# Reading a minibinder's interface with an HNH nuclease protein

The starting design is a 63-residue minibinder with three helices, set against an HNH nuclease domain-containing protein from an unclassified Streptomyces.

Target: MTTCSVPDCGKKHHAHGYCGGHAKNWRRHGVAVLPKPTLIERVMAKVDKSGPVSPERPELGPCWIWTGYRMPFGHGQVKRGSGLGGALVHRVVYEHAVGEVPAGLELDHLCRVPACCNPKHLEPVTHAENVRRGIAVQRRRETAAAKTHCPSGHPYSGANLRITPLGTRRCKACQREWGQRKTAANRAVTK

Starting binder: MDFDESMLKGSSKEELRIVKDALQYFARLGDYNTADEVFLIAQNKPGDSFREAIREYIKELEQ

Modelled complex:
């Protein structure tokens, strides 16, 4: 025997019936050839199952946060390999755990966290329903924020809050920022 | 919409413009699922098949 025992390797024998590379695997791991991970195994290796719990839906449990590449609006992407291109992580996990998403439906994130791939947080819905749900969530968040924050996101509290004699809330940070922009523009013109 | 253009290897300047316009359009509607789906399609089907794949996806949404 002058060659590695691994089928189709063909490399020169080094130790224990294997070439140098396969012998190293054998010593370290107990097998000459390490198995390649499946797509789902590669995905789950980059999933943090201890993510946040939705304050609006605590019964759903923690998010499973994808820690790999995220697309422009936050959804996870994983390469499928072999020239097959990329796939949506939450779809890969959902179809593995639950089953194929029916034709004409898309997955809605009940937790509203795009990087989440927890199958319990995903529901197949029509596109129209998904859009309608997103608008409703946005409206609820804007209404809640308007109770505590100005349109620019500054808090109506503490030193930042001023109440006019008519009872109207004013944001001191917005007033300062407007004044600072006006001052900076005046300086640029006079130089 | 701005993104790292290197993520769309093999795309022409015209294809990049179409993707940027589509992402901006769907983001203004709050339709972030469609925006990222369009981005995924562009990554998976660069070149001439890209436009047809995007048109087909948009048609399916309108049903």
């Amino acid at each position: 025997m002058t060659t590695c025992s691994v089928p189709d390797c063909g490399k020169k024998h080094h130790a224990h019936g294997y070439c140098g590379g396969h012998a190293k695997n054998w010593r370290r791991h107990g097998v000459a050839v390490l198995p390649k991970p499946t797509l789902i195994e590669r995905v789950m290796a980059k999933v943090d199952k201890s993510g946040p719990v939705s304050p609006e839906r605590p019964e759903l449990g923690p998010c499973w946060i994808w820690t790999g590449y995220r697309m422009p609006f936050g959804h996870g992407q994983v390469k499928r390999g072999s020239g097959l291109g990329g796939a949506l992580v939450h779809r890969v996990v959902y179809e593995h755990a639950v089953g194929e998403v029916p034709a004409g439906l898309e997955l809605d994130h009940l937790c509203r966290v795009p990087a989440c791939c927890n199958p319990k947080h995903l529901e197949p819905v029509t596109h129209a329903e998904n859009v309608r749900r997103g608008i409703a969530v946005q409206r609820r968040r804007e209404t809640a924020a308007a109770k505590t924050h100005c349109p620019s996101g500054h808090p109506y509290s503490g030193a930042n809050l001023r109440i006019t004699p008519l009872g109207t809330r004013r944001c001191k940070a917005c007033q300062r920022e407007w004044g600072q922009r006006k001052t900076a523009a005046n300086r640029a013109v006079t130089k | 919409m701005d993104f790292d253009e290197s993520m769309l290897k093999g795309s022409s300047k015209e294809e990049l413009r179409i993707v940027k316009d589509a992402l901006q359009y769907f983001a203004r509607l709050g339709d972030y699922n469609t925006a990222d789906e369009v981005f995924l399609i562009a990554q998976n089907k660069p070149g001439d098949s890209f436009r047809e794949a995007i048109r087909e996806y948009i048609k399916e949404l309108e049903q």

The binder's second helix makes most of the contacts, lying along the target's Met71–His75 loop and reaching Gln77 and Gly85–Leu88. Its first helix and N-terminal loop also touch target Phe73, while binder Asp31 and Leu61 meet target His127.

All structures and binding effects here are computed estimates that would need experimental confirmation. Each round makes substitutions in the binder's parent sequence, the best design so far, and is compared with it.

## Round 1

Q: What happens to binding with p.Met7Phe, p.Asn33Glu and p.Leu61Ile?

A: It is predicted to drop, so the parent stays. Binder Asn33 hydrogen-bonds to target His75 and the Leu107 backbone. Glu33 bonds to Asn130 instead and sits near the target's acidic Glu106 and Asp108, where repulsion is plausible. The pose shifts, and binder Asp31 loses its bond to His127.

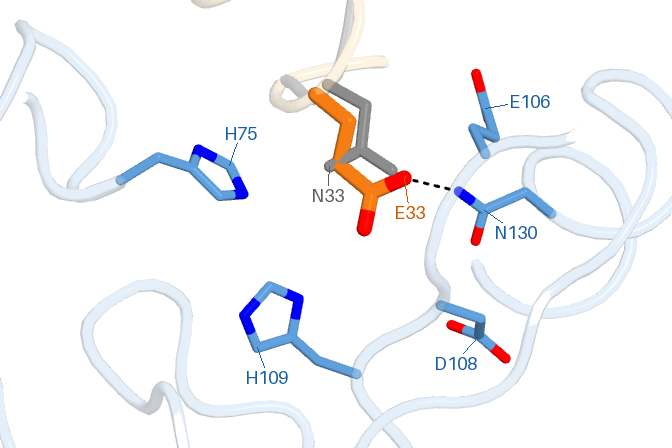
Substitution p.Asn33Glu near target His75, Glu106, Asp108 and Asn130, with old side chains gray, new ones orange and target residues blue. These views use one predicted model apiece and draw its polar contacts as dashes; only those that persist from model to model count as bonds in the text.

## Round 2

Q: How do p.Ala35Gln, p.Phe39Leu and p.Leu40Arg alter the interaction?

A: The predicted interaction is greatly diminished, with no reliable pose. In the parent, Ala35 rests against target Phe73, and Leu40 nestles among target Met71, Gln77 and Gly86–Leu88. Longer, polar side chains may fit these spots poorly, though no single substitution can be blamed.

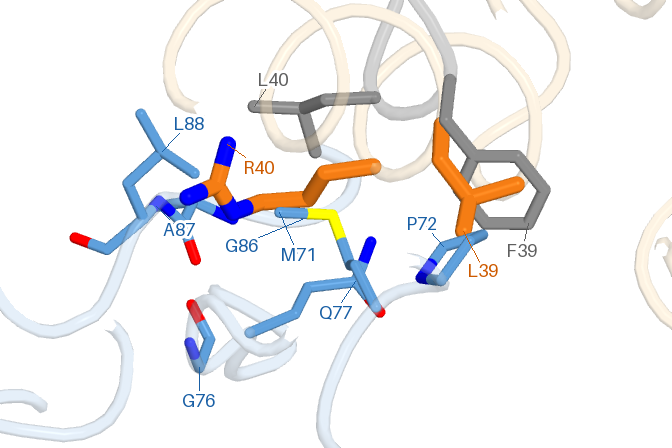
Substitutions p.Leu40Arg and p.Phe39Leu on the parent's pose, near target Met71, Pro72, Gln77 and Leu88.

## Round 3

Q: Would p.Tyr32Met, p.Thr34Leu and p.Asn44Thr hurt the binder's grip?

A: Yes, predicted binding weakens sharply, and no convincing placement emerges. The variant gives up Tyr32's ring against target Phe73 and Asn44's amide, which bonds to the target's Gly86 backbone. Either loss could matter; Thr34 only grazes target His127.

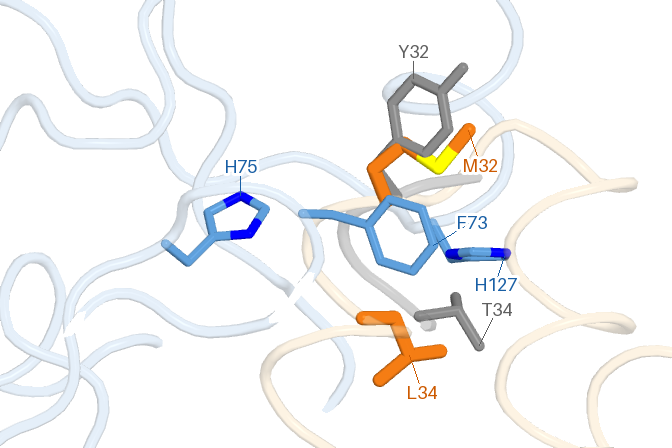
Substitutions p.Tyr32Met and p.Thr34Leu on the parent's pose, near target Phe73, His75 and His127.

## Round 4

Q: Are p.Asp31Ala and p.Thr34Ala likely to hurt the interaction?

A: Yes, they are predicted to hurt it. Ala31 cannot make Asp31's hydrogen bond to target His127 and merely brushes Val131, while Ala34 has no lasting contact. The missing bond may be costly in this parent.

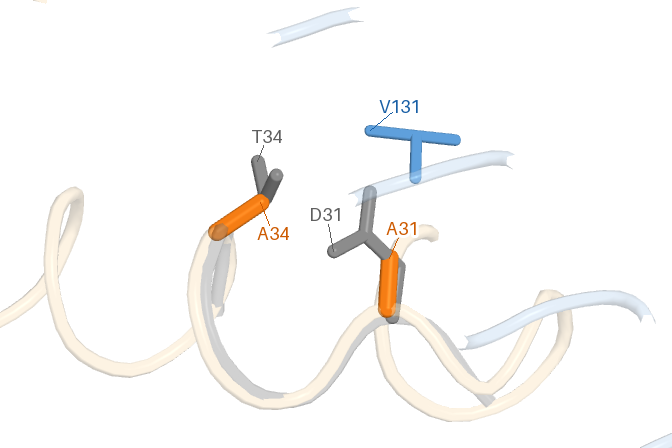
Substitutions p.Asp31Ala and p.Thr34Ala, with target Val131.

## Round 5

Q: Do p.Phe3Leu and p.Leu16Arg make a stronger or weaker binder?

A: Stronger, by prediction, and both carry forward. Neither new residue keeps steady contact with the target. Binder Met1 gains target Pro72 while Met7 leaves Tyr69, an exchange that does not clearly explain the gain.

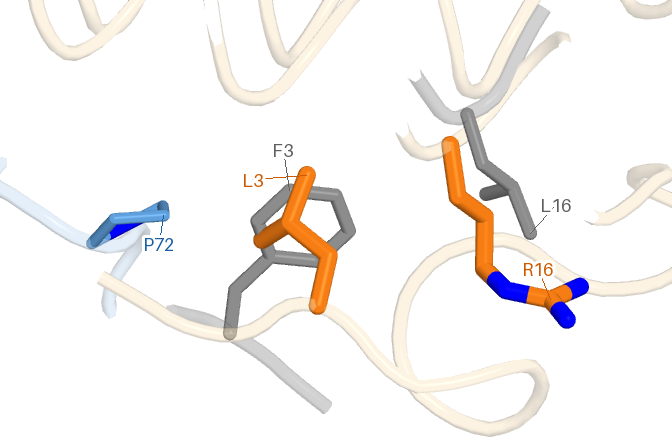
Substitutions p.Phe3Leu and p.Leu16Arg, with target Pro72.

## Round 6

Q: What happens to binding with p.Asp31Leu, p.Glu37Ser and p.Phe39Tyr?

A: It is expected to fall. Tyr39 adds a hydrogen bond to target Tyr69, but Leu31 loses the one to His127, and Ser37 no longer grazes Leu88. The pose shifts and binder Met1 leaves Pro72. A new hydrogen bond need not improve the whole interface.

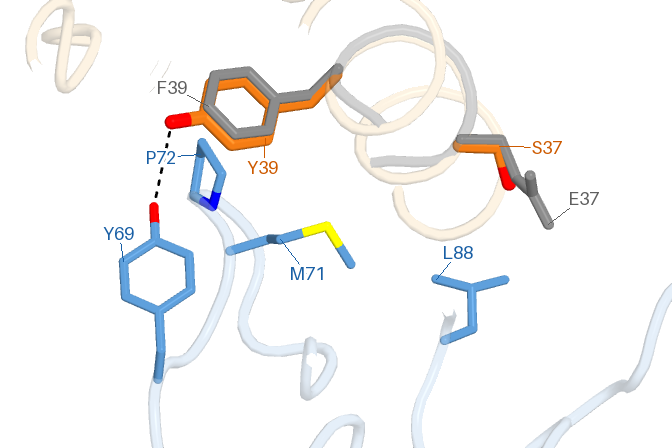
Substitutions p.Phe39Tyr and p.Glu37Ser near target Tyr69, Met71, Pro72 and Leu88.

## Round 7

Q: How do p.Ser11Phe, p.Gln24Leu and p.Glu37Gln alter the interaction?

A: The predicted interaction is enhanced, and all three join the parent sequence. Positions 11 and 24 remain off the interface, and Gln37 still only skims target Leu88. The benefit may be indirect: binder Asp2 gains a backbone bond to target Pro72, Leu3 leans on that proline, and Met7 regains Tyr69, although Asn33 loses its bond to Leu107.

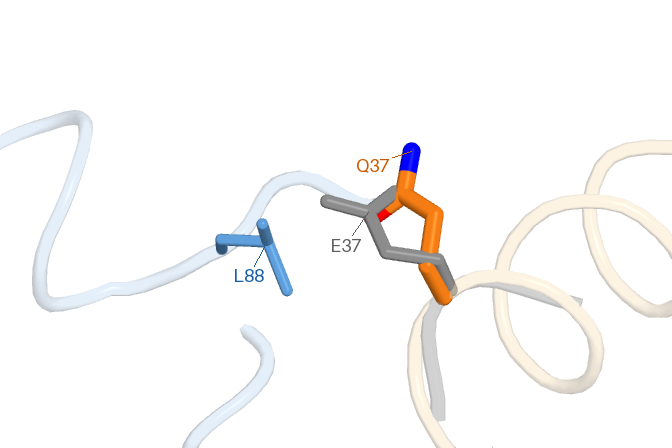
Substitution p.Glu37Gln beside target Leu88.

## Round 8

Q: Would p.Asp2Leu, p.Gln43Met and p.Asn44Met hurt the binder's grip?

A: Yes, predicted binding is much weaker. Leu2 retains the backbone bond to target Pro72. The methionines, however, lose the hydrogen bonds that Gln43 makes to target Gln77 and Asn44 makes to the Gly86 backbone. This patch seems to need polar partners.

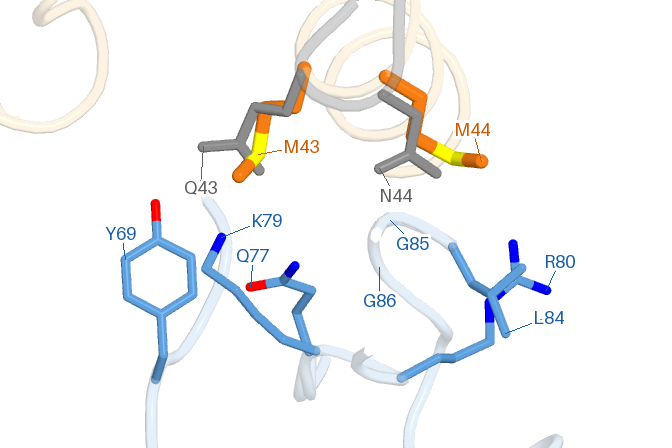
Substitutions p.Asn44Met and p.Gln43Met near target Gln77, Arg80, Leu84 and Gly86.

## Round 9

Q: Are p.Phe39Leu and p.Leu61Ile likely to hurt the interaction?

A: Yes, the prediction is poorer. Leu39 still lies against target Met71 and Pro72, and Ile61 against His127, so their own contacts explain little. Elsewhere, binder Asp2 and Leu23 both lose hold of Pro72.

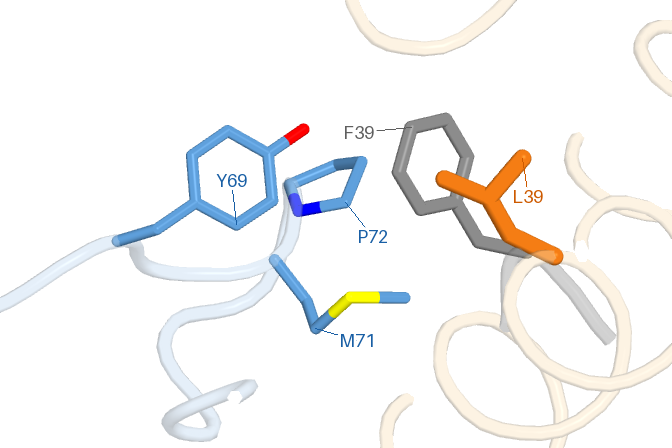
Substitution p.Phe39Leu near target Tyr69, Met71 and Pro72.

## Round 10

Q: Do p.Met7Leu and p.Asn44Gln make a stronger or weaker binder?

A: Weaker, as modelled. Leu7 keeps target Pro72 but loses Tyr69, and binder Asp2's backbone bond disappears. Gln44 preserves the amide yet fails to bond to target Gly86, suggesting that asparagine's shorter reach matters.

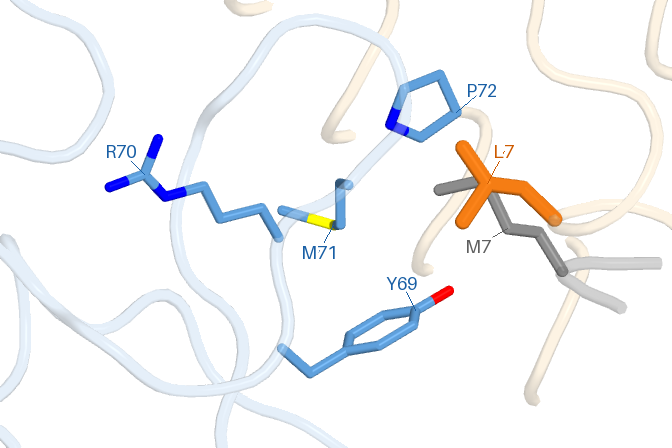
Substitution p.Met7Leu near target Tyr69, Met71 and Pro72.

## Round 11

Q: What happens to binding with p.Leu23Met, p.Thr34Ala and p.Phe39Leu?

A: It is predicted to rise, and this becomes the parent sequence. Met23 and Leu39 keep their predecessors' nonpolar contacts with the target's Met71–Phe73 stretch. The pose shifts, bringing binder Phe26 and Asp31 against target His127, which may outweigh lost N-terminal contacts and Asp31's approach to acidic Glu106. Both p.Thr34Ala and p.Phe39Leu appear in earlier, poorer variants, so context seems important.

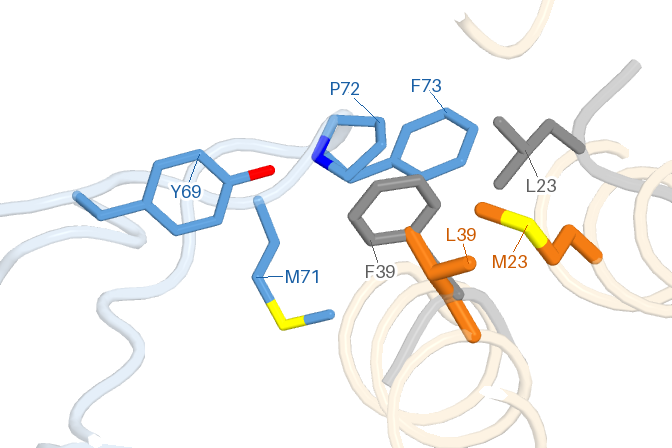
Substitutions p.Phe39Leu and p.Leu23Met near target Met71, Pro72 and Phe73.

## Round 12

Q: How do p.Asn33Asp, p.Asp36Trp and p.Glu60Ile alter the interaction?

A: The computed interaction is severely diminished, and the binder adopts a different pose, near target Arg140, Leu166 and Arg169. In the parent, Asp36 bonds to target His75 and the Phe73–His75 backbone, while Glu60 bonds to the Gly104 backbone. Bulky tryptophan probably cannot replace that network, though it is not tested alone.

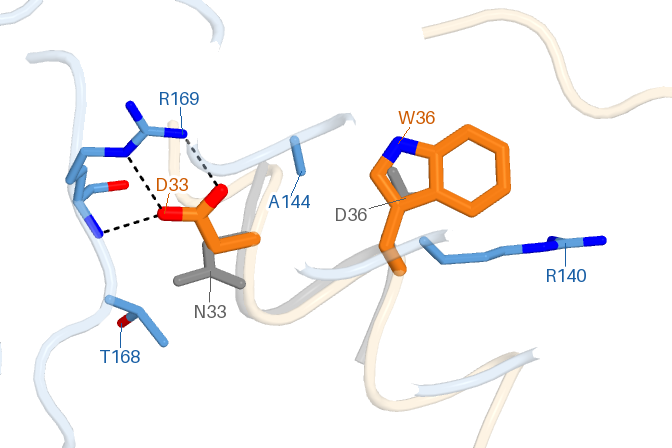
Substitutions p.Asp36Trp and p.Asn33Asp, with target Arg140, Thr168 and Arg169.

## Round 13

Q: Would p.Asp31Ala, p.Asn33Glu and p.Leu61Ile hurt the binder's grip?

A: No, predicted binding holds about steady, and the parent stays. Ala31 gives up bonds to target His127 and Asn130 but removes a negative charge near Glu106. Unlike in round 1, Glu33 forms a salt bridge with target Arg91 and bonds to His90, while keeping the Leu107 backbone bond.

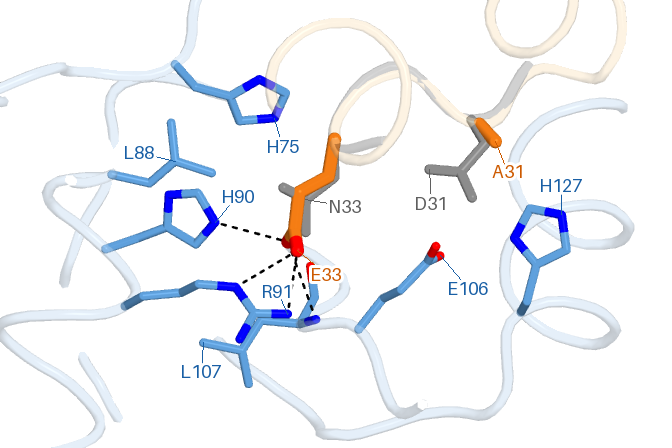
Substitutions p.Asn33Glu and p.Asp31Ala near target His90, Arg91, Leu107 and His127.

## Round 14

Q: Are p.Met1Ile, p.Ala27His and p.Gln37Arg likely to hurt the interaction?

A: Yes, predicted binding suffers badly. Ile1 loses target Pro72, and Arg37 brings positive charge near target Arg91. His27 still touches Phe73 but may crowd it. The pose shifts, separating binder Met23 from Phe73 and binder Phe26 from His127.

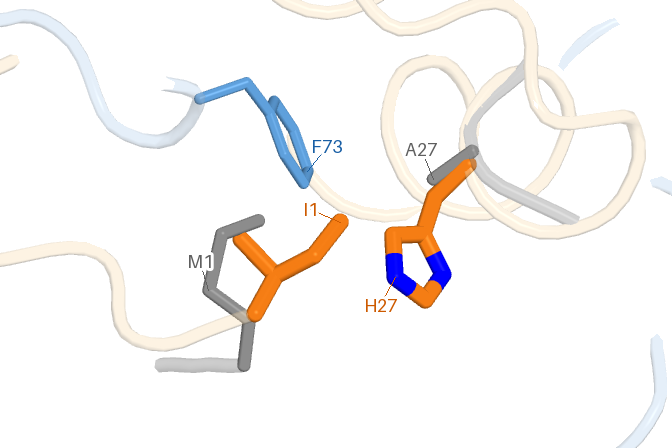
Substitutions p.Met1Ile and p.Ala27His beside target Phe73.

## Round 15

Q: Do p.Glu5Lys, p.Met7Phe and p.Leu61Ile make a stronger or weaker binder?

A: Neither; the prediction is comparable, so none is kept. Phe7 adds target Tyr69 and Met71 to its Pro72 contact, Lys5 stays off the interface, and binder Glu60 loses target Ala103. The wider contact brings no evident net benefit.

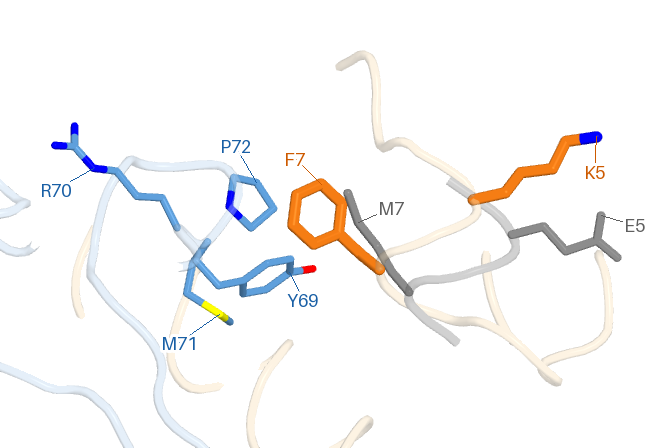
Substitutions p.Met7Phe and p.Glu5Lys, with target Tyr69, Met71 and Pro72.

## Round 16

Q: What happens to binding with p.Asn33Glu and p.Leu61Ile?

A: It is expected to stay about level, leaving the parent in place. Glu33 again pairs with target Arg91 and His90, while binder Asp36 loses its bond to Gly74. Round 13 differs only by p.Asp31Ala and fares similarly, so Asp31 appears dispensable in this background.

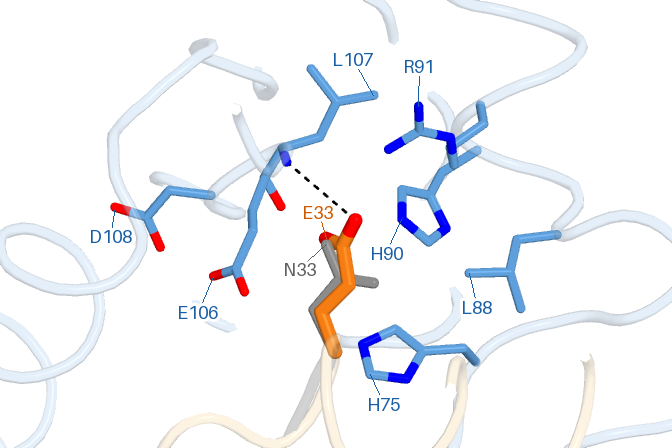
Substitution p.Asn33Glu near target His90, Arg91 and Leu107.

## Round 17

Q: How do p.Met23Ile and p.Asn33Asp alter the interaction?

A: The predicted interaction is diminished. Ile23 loses target Pro72. Asp33 trades the Leu107 backbone bond for His75 and Asn130 and sits near Glu106, perhaps too short to reach Arg91. Binder Glu60 also loses target Ala103 and Gly104.

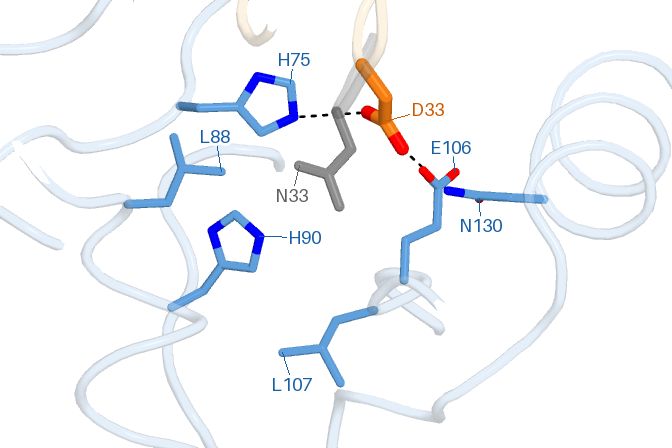
Substitution p.Asn33Asp near target His75, Glu106, Leu107 and Asn130.

## What this target wants

The best design comes from round 11, with a confidently modelled interface and far better predicted binding than the start. It carries p.Phe3Leu, p.Ser11Phe, p.Leu16Arg, p.Leu23Met, p.Gln24Leu, p.Thr34Ala, p.Glu37Gln and p.Phe39Leu.

Final binder: MDLDESMLKGFSKEERRIVKDAMLYFARLGDYNAADQVLLIAQNKPGDSFREAIREYIKELEQ

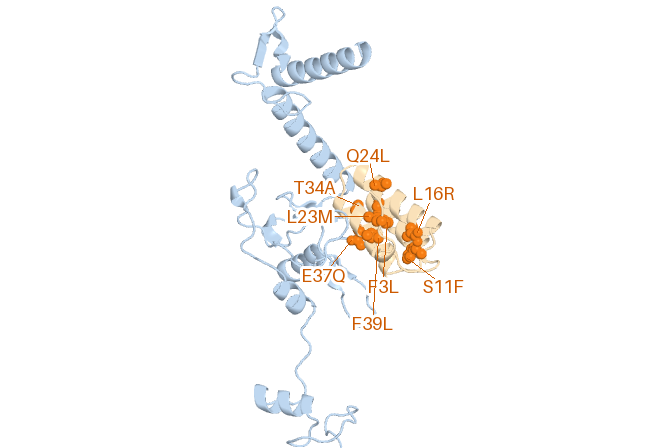
The final complex, with the target pale blue, the binder pale orange and side chains that differ from the start as orange spheres.

The predictions favor nonpolar cover for target Met71, Pro72 and Phe73, supplied by binder Met1, Met7, Met23, Tyr32 and Leu39, with small alanines at 27 and 35. Binder Leu40 lies against target Gly86–Leu88, and Phe26 and Leu61 against His127.

They also favor well-placed polar groups: binder Asp36 for the target's Phe73–His75 backbone, Gln43 for Gln77, Asn44 for Gly86 and Glu60 for Gly104. Position 33 suits asparagine, or glutamate when it can reach target Arg91.

Since the substitutions come in groups, the cautions are inferences. The predictions argue against bulk at binder positions 27, 35 and 36, replacing the amides at 43 and 44, arginine at 37 or 40, and an acid at 33 that points toward target Glu106.